Antibody Fv design against a Nitunavirus YopX domain-containing protein

Target, the YopX protein domain-containing protein from Nitunavirus: MIPIRVWDQQNHMMHYLSDDPVALTVTISDDSWFLGHGHYGLVTDYNSGALMLGTDQFDTGDRELTKGDRIYANDIVLQEEQAPGNPTGILKIVGIVKMLDGAWVIDTGSEAVPLFSETATNTILGDVFTTPYLTEALGCERQQKYS

Starting Fv, numbered sequentially along each chain: VH: QVQLVQSGAEVKKPGSSVKVSCKASGYNFKKHILHWVRQAPGQGLEWIGYILPTVDLIEYNQKFKDKATITADESTNTAYMELSSLRSEDTAVYYCARIGEESNYWGQGTLVTVSS VL: DIQMTQSPSTLSASVGDRVTITCSASSSLYNVHWYQQKPGKAPKLLIYTTNKLQSGVPARFSGSGSGTEFTLTISSLQPDDFATYYCHQEYGEPFTFGQGTKVEVK

Computed backbone of the complex, before any changes:
């Protein structure tokens, strides 16, 4: 099953379908979608919200060597990798998770790197909807090139 | 279990400095924003700033930018806040906290008293 | 800066009273959070995301509002509820609290 979460602009909240699997449904057509609460009502739709797919990647949990939370589109992620040839050096990038050309990437605002890496770890720092201040503070908003 | 344990109360003279510590346990310290908040006697809560250790992000309320210096030591899971050039109006209880949606973890507070 | 203004600043009430505290923001917000603080204690989260009760918070507490106007309601005041209450926004830096509302015994 493809994991889904939905940002609800009117109520300013994130809905994870896994959190209420009995009551929440998503209906999708070619260019539209809506989130319903059971059979009784519209929660939000493509005009007033954002539908996001979950990746098959998870962040590092609060416990060592355990999976944390699933990474979704529009998550703000830190990727860390041991520097090649320098075992004390850590390569760090920060960006927003997006689908680009059929692949999940971390978009730093100036470049895009693969989300999937066997040699790196990912940490969810927040997301563009619930923690929008982090995108500016971390410099990963889309900005003018080379500025 | 998440726990934030702060250093003890301090009595300081005007013009000196103080460094308050906040030792975290029960969660991945470097992955989460840790806030500093103050409360002067009989007054409300004021946000001072935060640190996100894993990316070395430190943000200050502009009011406190020249007063407070926030740091962290990831090897000891400890955050610090240093107050410089202390004045009597800096007398307050200083809290560290994980604040956010559903998050409610506060240190016990550190009373800093500035008197001549 | 987003200013958070609470009303009233002090409220005298009796056990059993319905208490309503308002929080006005200088800019439109997604949500506010409500904290309770008793003397000598750290603040305790009551309501997050405007209207969601934190675990362990009695059902007599409720929150509502949107945009620039938010409320905290205690439907039937209990002895444990005499405290100071703060609204808080995390939408934009600097993160700000309301000035507080002290609920005291009449």
């Amino acid at each position: 099953m493809i994991p889904i979460r939905v940002w609800d602009q009117q109520n300013h909240m994130m809905h994870y379908l896994s959190d209420d699997p009995v009551a929440l449904t998503v209906t999708i057509s070619d260019d539209s979608w809506f989130l319903g609460h059971g059979h009784y009502g519209l929660v939000t739709d493509y005009n007033s919200g954002a539908l996001m797919l979950g990746t098959d990647q998870f962040d590092t949990g609060d416990r060592e060597l355990t999976k944390g939370d699933r990474i979704y589109a529009n998550d703000i992620v830190l990727q860390e990798e041991q520097a090649p040839g320098n075992p004390t050096g850590i390569l760090k990038i920060v960006g927003i998770v997006k689908m680009l050309d059929g692949a999940w990437v971390i978009d730093t605002g100036s470049e895009a790197v693969p989300l999937f890496s066997e040699t790196a770890t990912n940490t969810i720092l927040g997301d563009v909807f619930t923690t929008p201040y982090l995108t500016e503070a971390l410099g990963c908003e889309r900005q003018q090139k080379y500025s | 279990q998440v726990q934030l344990v702060q250093s003890g109360a301090e009595v300081k003279k005007p013009g000196s400095s103080v460094k308050v510590s906040c030792k975290a346990s029960g969660y991945n310290f470097k992955k989460h924003i840790l806030h500093w908040v103050r409360q002067a006697p009989g007054q409300g809560l004021e946000w001072i700033g935060y640190i996100l250790p894993t990316v070395d992000l430190i943000e200050y309320n502009q009011k406190f930018k020249d007063k407070a210096t926030i740091t962290a030591d990831e090897s000891t899971n400890t955050a610090y806040m240093e107050l410089s050039s202390l004045r009597s109006e800096d007398t307050a209880v200083y809290y560290c906290a994980r604040i956010g949606e559903e998050s409610n973890y506060w240190g016990q507070g550190t009373l800093v008293t500035v008197s001549s | 800066d987003i200013q958070m203004t609470q009303s009233p600043s002090t409220l005298s009430a009796s056990v059993g009273d319905r208490v309503t505290i308002t929080c006005s923001a200088s800019s439109s917000l997604y949500n506010v959070h409500w904290y309770q603080q008793k003397p000598g204690k750290a603040p305790k989260l009551l309501i997050y995301t405007t209207n969601k009760l934190q675990s362990g918070v009695p059902a007599r507490f409720s929150g509502s509002g949107s945009g620039t106007e938010f409320t905290l309601t205690i439907s039937s005041l209990q002895p444990d509820d005499f405290a100071t209450y703060y609204c808080h926004q995390e939408y934009g830096e600097p993160f700000t609290f309301g000035q507080g509302t002290k609920v005291e015994v009449k």

Every statement about binding here came from scoring a predicted interface, so structures and outcomes alike were computed rather than measured.

Round 1. In the computational screen, the heavy-chain replacement L57S was predicted to weaken binding. In CDR-H2, L57 had rested against A137 and L138 on a target helix. The variant gave no reliable model of the complex, so its contacts were unknown, but a short, polar serine would be expected to cover that nonpolar surface poorly. The starting design remained the parent sequence.

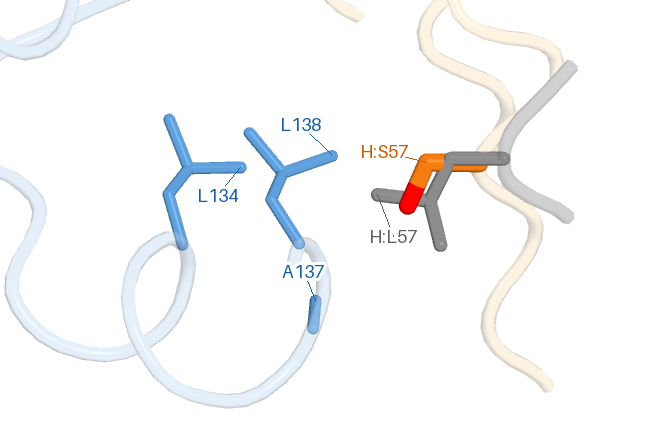
Heavy-chain L57S near target L134, A137 and L138, with the old side chain in gray, the new one in orange and target residues in blue. Each close-up shows one of several predicted models, with close polar atoms joined by dashes; some don't hold up in repeat predictions, and the text doesn't count them.

Round 2. Binding was evaluated for heavy-chain V55Y, which hurt it in the prediction. V55, also in CDR-H2, had fitted against target L78 and L138, where a strand and a helix both offer leucines. The tyrosine variant could not be placed on the target with confidence. Its ring may have been too bulky for the space, and valine was kept.

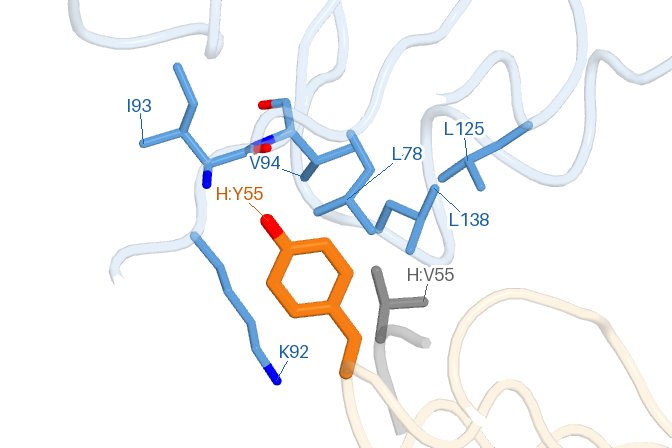
Heavy-chain V55Y with target L78, K92, I93, V94, L125 and L138.

Round 3. Heavy-chain K30R likely made the Fv a tighter binder than the parent sequence, according to the model. The CDR-H1 lysine had formed a salt bridge with target E80, and arginine preserved it, although it also brought its positive charge close to target K92. Arginine spreads its charge over a flat group with several hydrogen-bond donors, which may have suited the carboxylate well enough to outweigh that repulsion. K30R was carried forward.

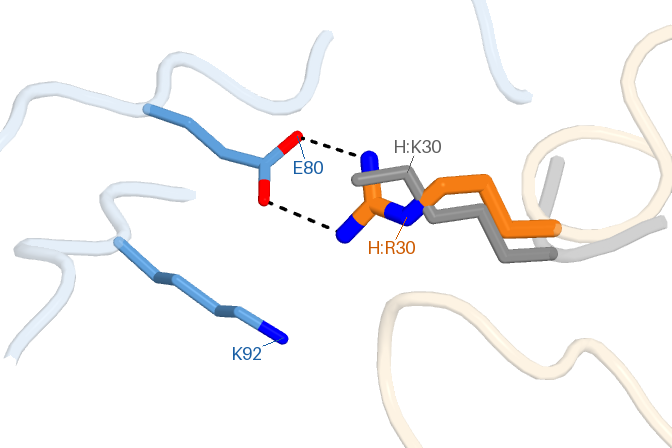
Heavy-chain K30R with target E80 and K92.

Round 4. The variant combining heavy-chain K31H and T54W was predicted to be a far worse binder than the parent sequence. K31 in CDR-H1 had formed a salt bridge with target D59, hydrogen-bonded to the backbone of T60 and leaned on T123. T54 in CDR-H2 had touched target L78, with a backbone hydrogen bond to K92. No dependable pose emerged for the variant. Histidine is shorter than lysine and mostly uncharged, and tryptophan is much larger than threonine, so either could have been responsible. Both were dropped.

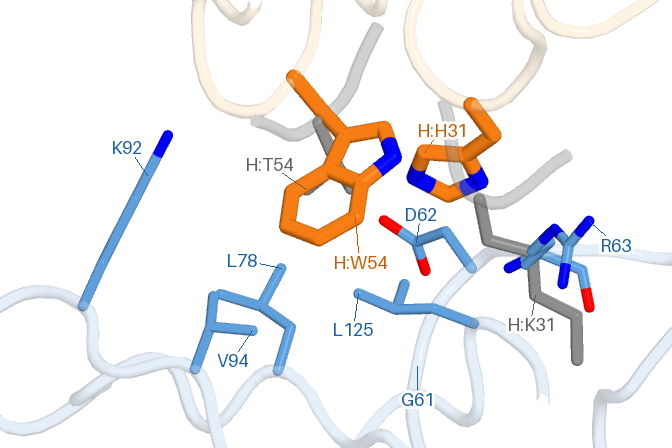
Heavy-chain T54W and K31H with target G61, D62, R63, L78, K92, V94 and L125.

Round 5. In the heavy-chain K31W variant, the computed hold on the target was about unchanged. Tryptophan gave up the lysine's contacts with target D59 and T60, but hydrogen-bonded to D62, made a backbone hydrogen bond to R63 and spread across D62, R63, L78, T123 and L125. The pose shifted as well. Heavy-chain H32, I33 and E59 gained packing against target L65, Y133 and A137, respectively, while heavy-chain H32 lost its bond to target D62 and heavy-chain L52 and V55 parted from target L125 and L138. Gains and losses apparently cancelled, and the lysine stayed.

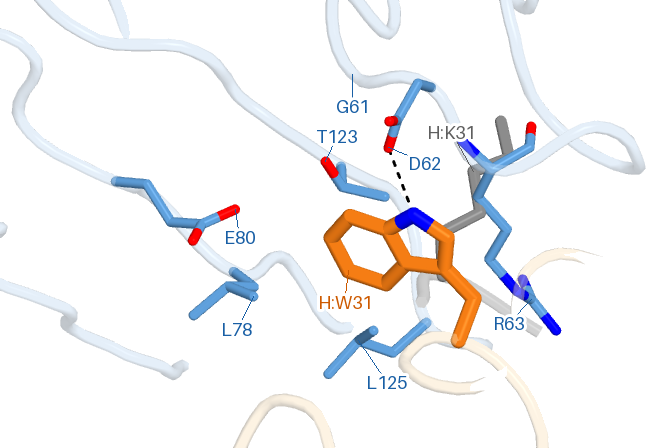
Heavy-chain K31W with target G61, D62, R63, L78, E80, T123 and L125.

Round 6. With light-chain Y91S, the modelled Fv appeared to bind the target about as tightly as before. This CDR-L3 tyrosine had only grazed target H12, and serine made no lasting contact. There was probably little to lose in that pose, and the parent sequence kept its tyrosine.

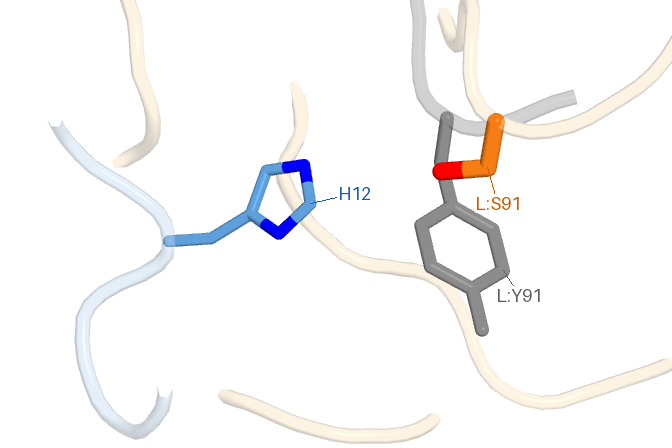
Light-chain Y91S with target H12.

Round 7. The light-chain pair N31S and E90Q was predicted to strengthen binding. N31 in CDR-L1 had hydrogen-bonded to the backbone of target N11 and H12, and serine gave up those bonds. E90 in CDR-L3 had had no persistent contact, while glutamine just brushed target Y133. Elsewhere, light-chain Y30 settled against target W7 and heavy-chain E59 against target A137, and heavy-chain V55 lost touch with target L138. Removing a charge near the interface or letting the loops resettle may have helped, but neither replacement was tested alone. Both entered the parent sequence.

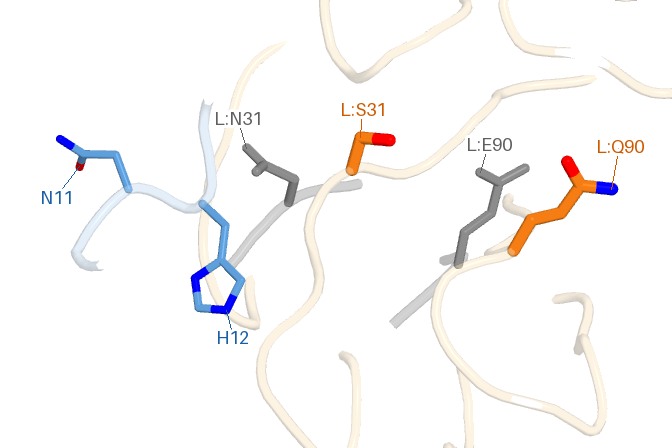
Light-chain N31S and E90Q with target N11 and H12.

Round 8. When light-chain E93T was evaluated, it helped predicted binding. Both the old and the new CDR-L3 side chain lay against target Y133, so the contacts did not explain the gain. A small, neutral threonine may simply have been easier to bury beside an aromatic ring than a carboxylate. E93T was retained.

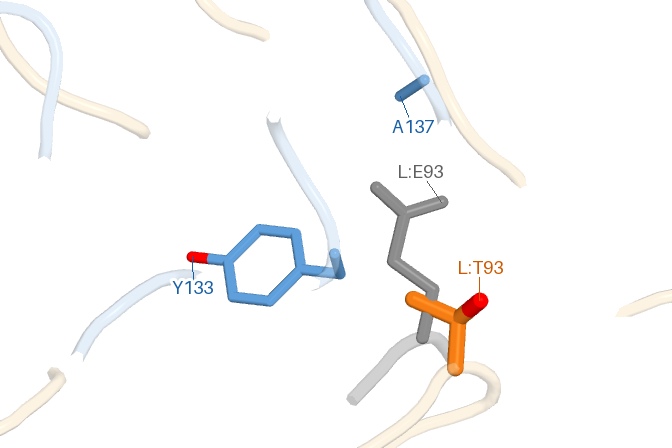
Light-chain E93T with target Y133 and A137.

Round 9. Heavy-chain V55A together with light-chain F95Y likely made the Fv a much looser binder than the parent sequence, by prediction. The valine had contacted target L78 and, less consistently, L138, and the CDR-L3 phenylalanine had sat against target Y133. The variant's pose was too uncertain to read. Alanine could have left a gap beside the leucines, or the added tyrosine hydroxyl could have fitted badly near Y133, and the two effects could not be separated. Neither replacement was kept.

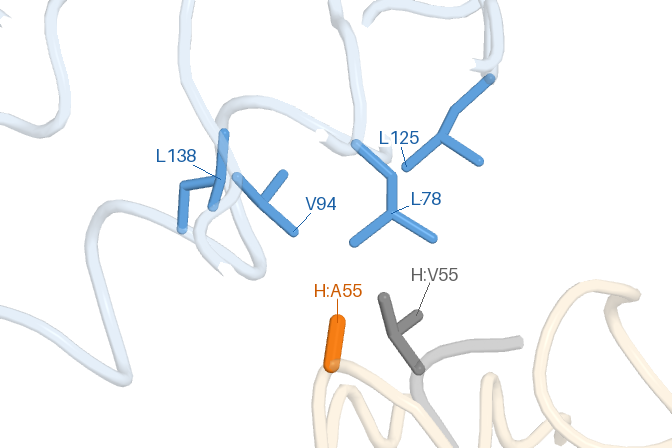
Heavy-chain V55A with target L78, V94, L125 and L138.

Round 10. The heavy-chain H32V variant was computed to be a better binder than the parent sequence. The CDR-H1 histidine had hydrogen-bonded to target D62, whereas valine had no stable contact of its own. Its neighbors took over: heavy-chain N28 hydrogen-bonded to D62, and heavy-chain K31 packed against D62 and gained a salt bridge with target E80. Heavy-chain L52 lost its contact with target L125. The smaller side chain perhaps let the loop present its polar groups more favorably to these acidic residues. H32V joined the parent sequence.

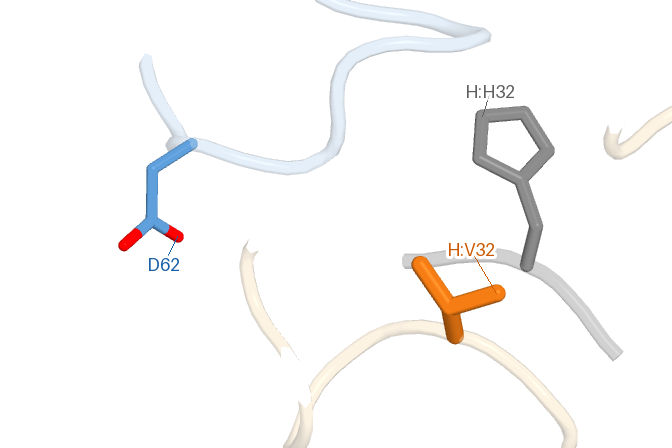
Heavy-chain H32V with target D62.

Round 11. In the light-chain Y30S variant, the predicted hold on the target was far weaker. The CDR-L1 tyrosine had lain against target W7 and T130. Serine still touched W7 and also met H12, but no longer reached T130. Across the interface, heavy-chain K31 lost its packing and salt bridge with target D62 and its hydrogen bond to T123. This suggested that the large ring had helped to seat the whole Fv, and Y30 was kept.

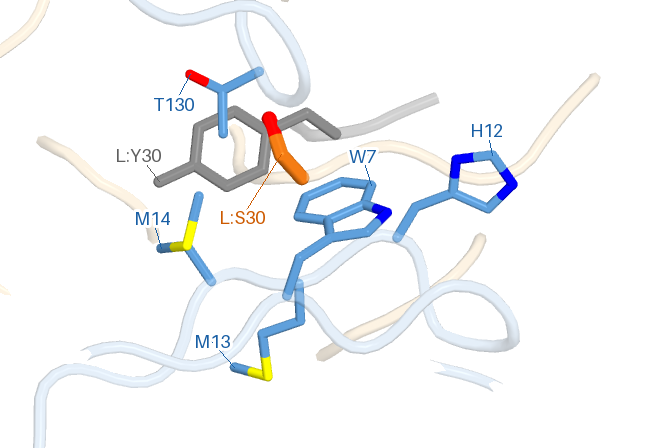
Light-chain Y30S with target W7, H12, M13, M14 and T130.

Round 12. With heavy-chain V55I and E102R, the Fv appeared in the model to bind more tightly. Isoleucine packed against target V94 in place of the valine's leucine contacts. In CDR-H3, E102 had formed a salt bridge with target R63 and touched L65, whereas arginine hydrogen-bonded to the L65 backbone. Heavy-chain K31 gained a backbone hydrogen bond to target R63, heavy-chain L52 returned to target L125, and heavy-chain T54 traded its contact with target L78 for a further hydrogen bond to K92. The gain could have come from either replacement or from these accompanying adjustments, and both replacements were carried forward.

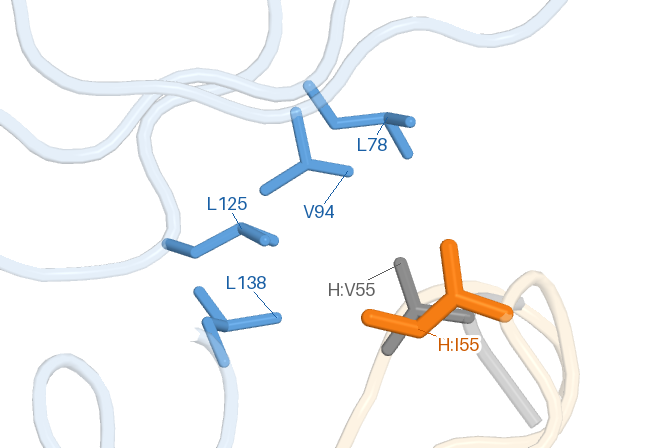
Heavy-chain V55I with target L78, V94, L125 and L138.

Round 13. Heavy-chain T54I was predicted to weaken binding. Threonine had held target K92 through both its backbone and its side chain. Isoleucine kept the backbone bond and packed against target L78, but had no hydroxyl to offer, and heavy-chain K31 lost its backbone bond to target R63. The nonpolar contact apparently did not repay the lost hydrogen bonding, so threonine stayed.

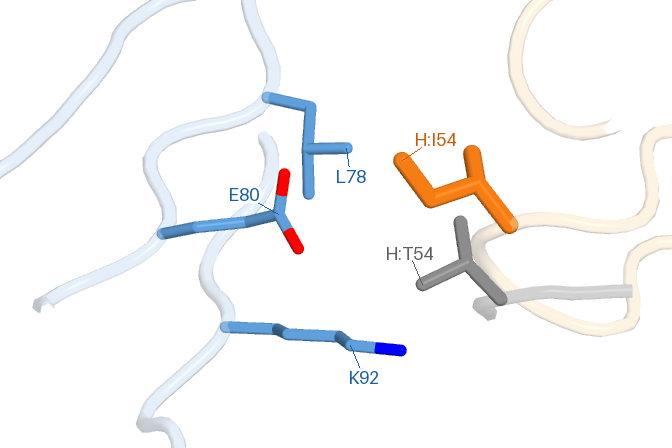
Heavy-chain T54I with target L78, E80 and K92.

Round 14. Evaluated together, heavy-chain N28I and I33V hurt computed binding. In CDR-H1, N28 had packed against and hydrogen-bonded to target D62, while isoleucine touched E64 instead. I33 had reached target Y133, which the shorter valine no longer did. Heavy-chain R30 moved away from target K92 and onto I90, and heavy-chain K31 gained a hydrogen bond to target T121 but lost its salt bridge with D62 and its backbone bond to R63. Weaker anchoring at D62 and lost packing at Y133 were both plausible causes. The pair was not adopted.

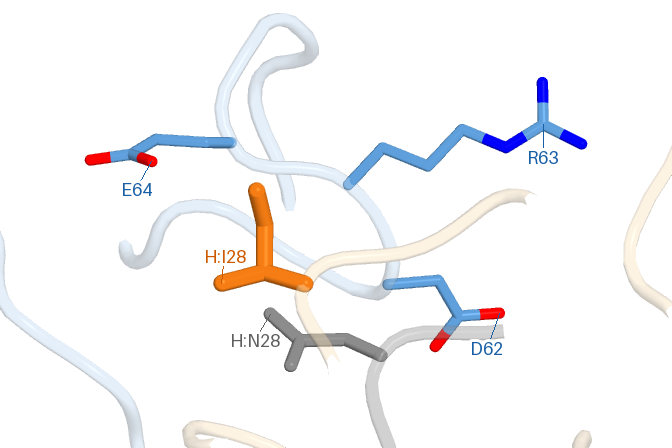
Heavy-chain N28I with target D62, R63 and E64.

The best design overall came from round 12 and carried heavy-chain K30R, H32V, V55I and E102R with light-chain N31S, E90Q and E93T. Its interface was modelled with confidence, and it was predicted to bind far better than the starting Fv.

Final sequence: VH: QVQLVQSGAEVKKPGSSVKVSCKASGYNFRKVILHWVRQAPGQGLEWIGYILPTIDLIEYNQKFKDKATITADESTNTAYMELSSLRSEDTAVYYCARIGERSNYWGQGTLVTVSS VL: DIQMTQSPSTLSASVGDRVTITCSASSSLYSVHWYQQKPGKAPKLLIYTTNKLQSGVPARFSGSGSGTEFTLTISSLQPDDFATYYCHQQYGTPFTFGQGTKVEVK

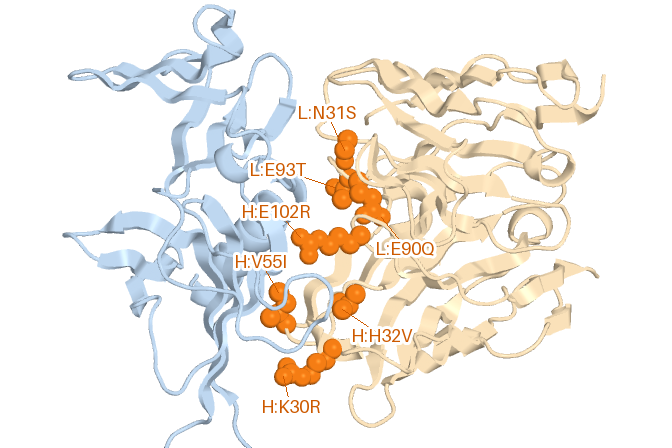
The whole final complex, with the target in pale blue, the binder in pale orange and side chains that differ from the start as orange spheres.

For this target, the predictions favored positive and hydrogen-bonding side chains opposite its D62 and E80. Heavy-chain R30 paired with E80, K31 with both, and N28 bonded to D62. Tryptophan was tolerated at heavy-chain 31 without benefit, and valine was preferred to histidine at 32. Target K92 was better matched by threonine than isoleucine at heavy-chain 54, and the target's L65 backbone accepted a bond from heavy-chain R102, a replacement tested only in a pair.

On the target's nonpolar surface, the models favored medium aliphatic side chains, with heavy-chain L52, I55 and L57 against target L125, V94 and A137. Target Y133 was surrounded by uncharged residues: heavy-chain I33 and Y50 and light-chain T93 and F95. Light-chain Y30 covered target W7 and T130. Light-chain Y91, though dispensable earlier, contacted target H12, T130 and P132 in the final model.

The clearest replacements to avoid, by prediction, were serine at light-chain 30 or heavy-chain 57, tyrosine at heavy-chain 55 and isoleucine at heavy-chain 54. Glutamate at light-chain 93 was also disfavored. Heavy-chain K31H, T54W, V55A, N28I and I33V and light-chain F95Y fared poorly only as members of pairs, so their individual effects remained uncertain.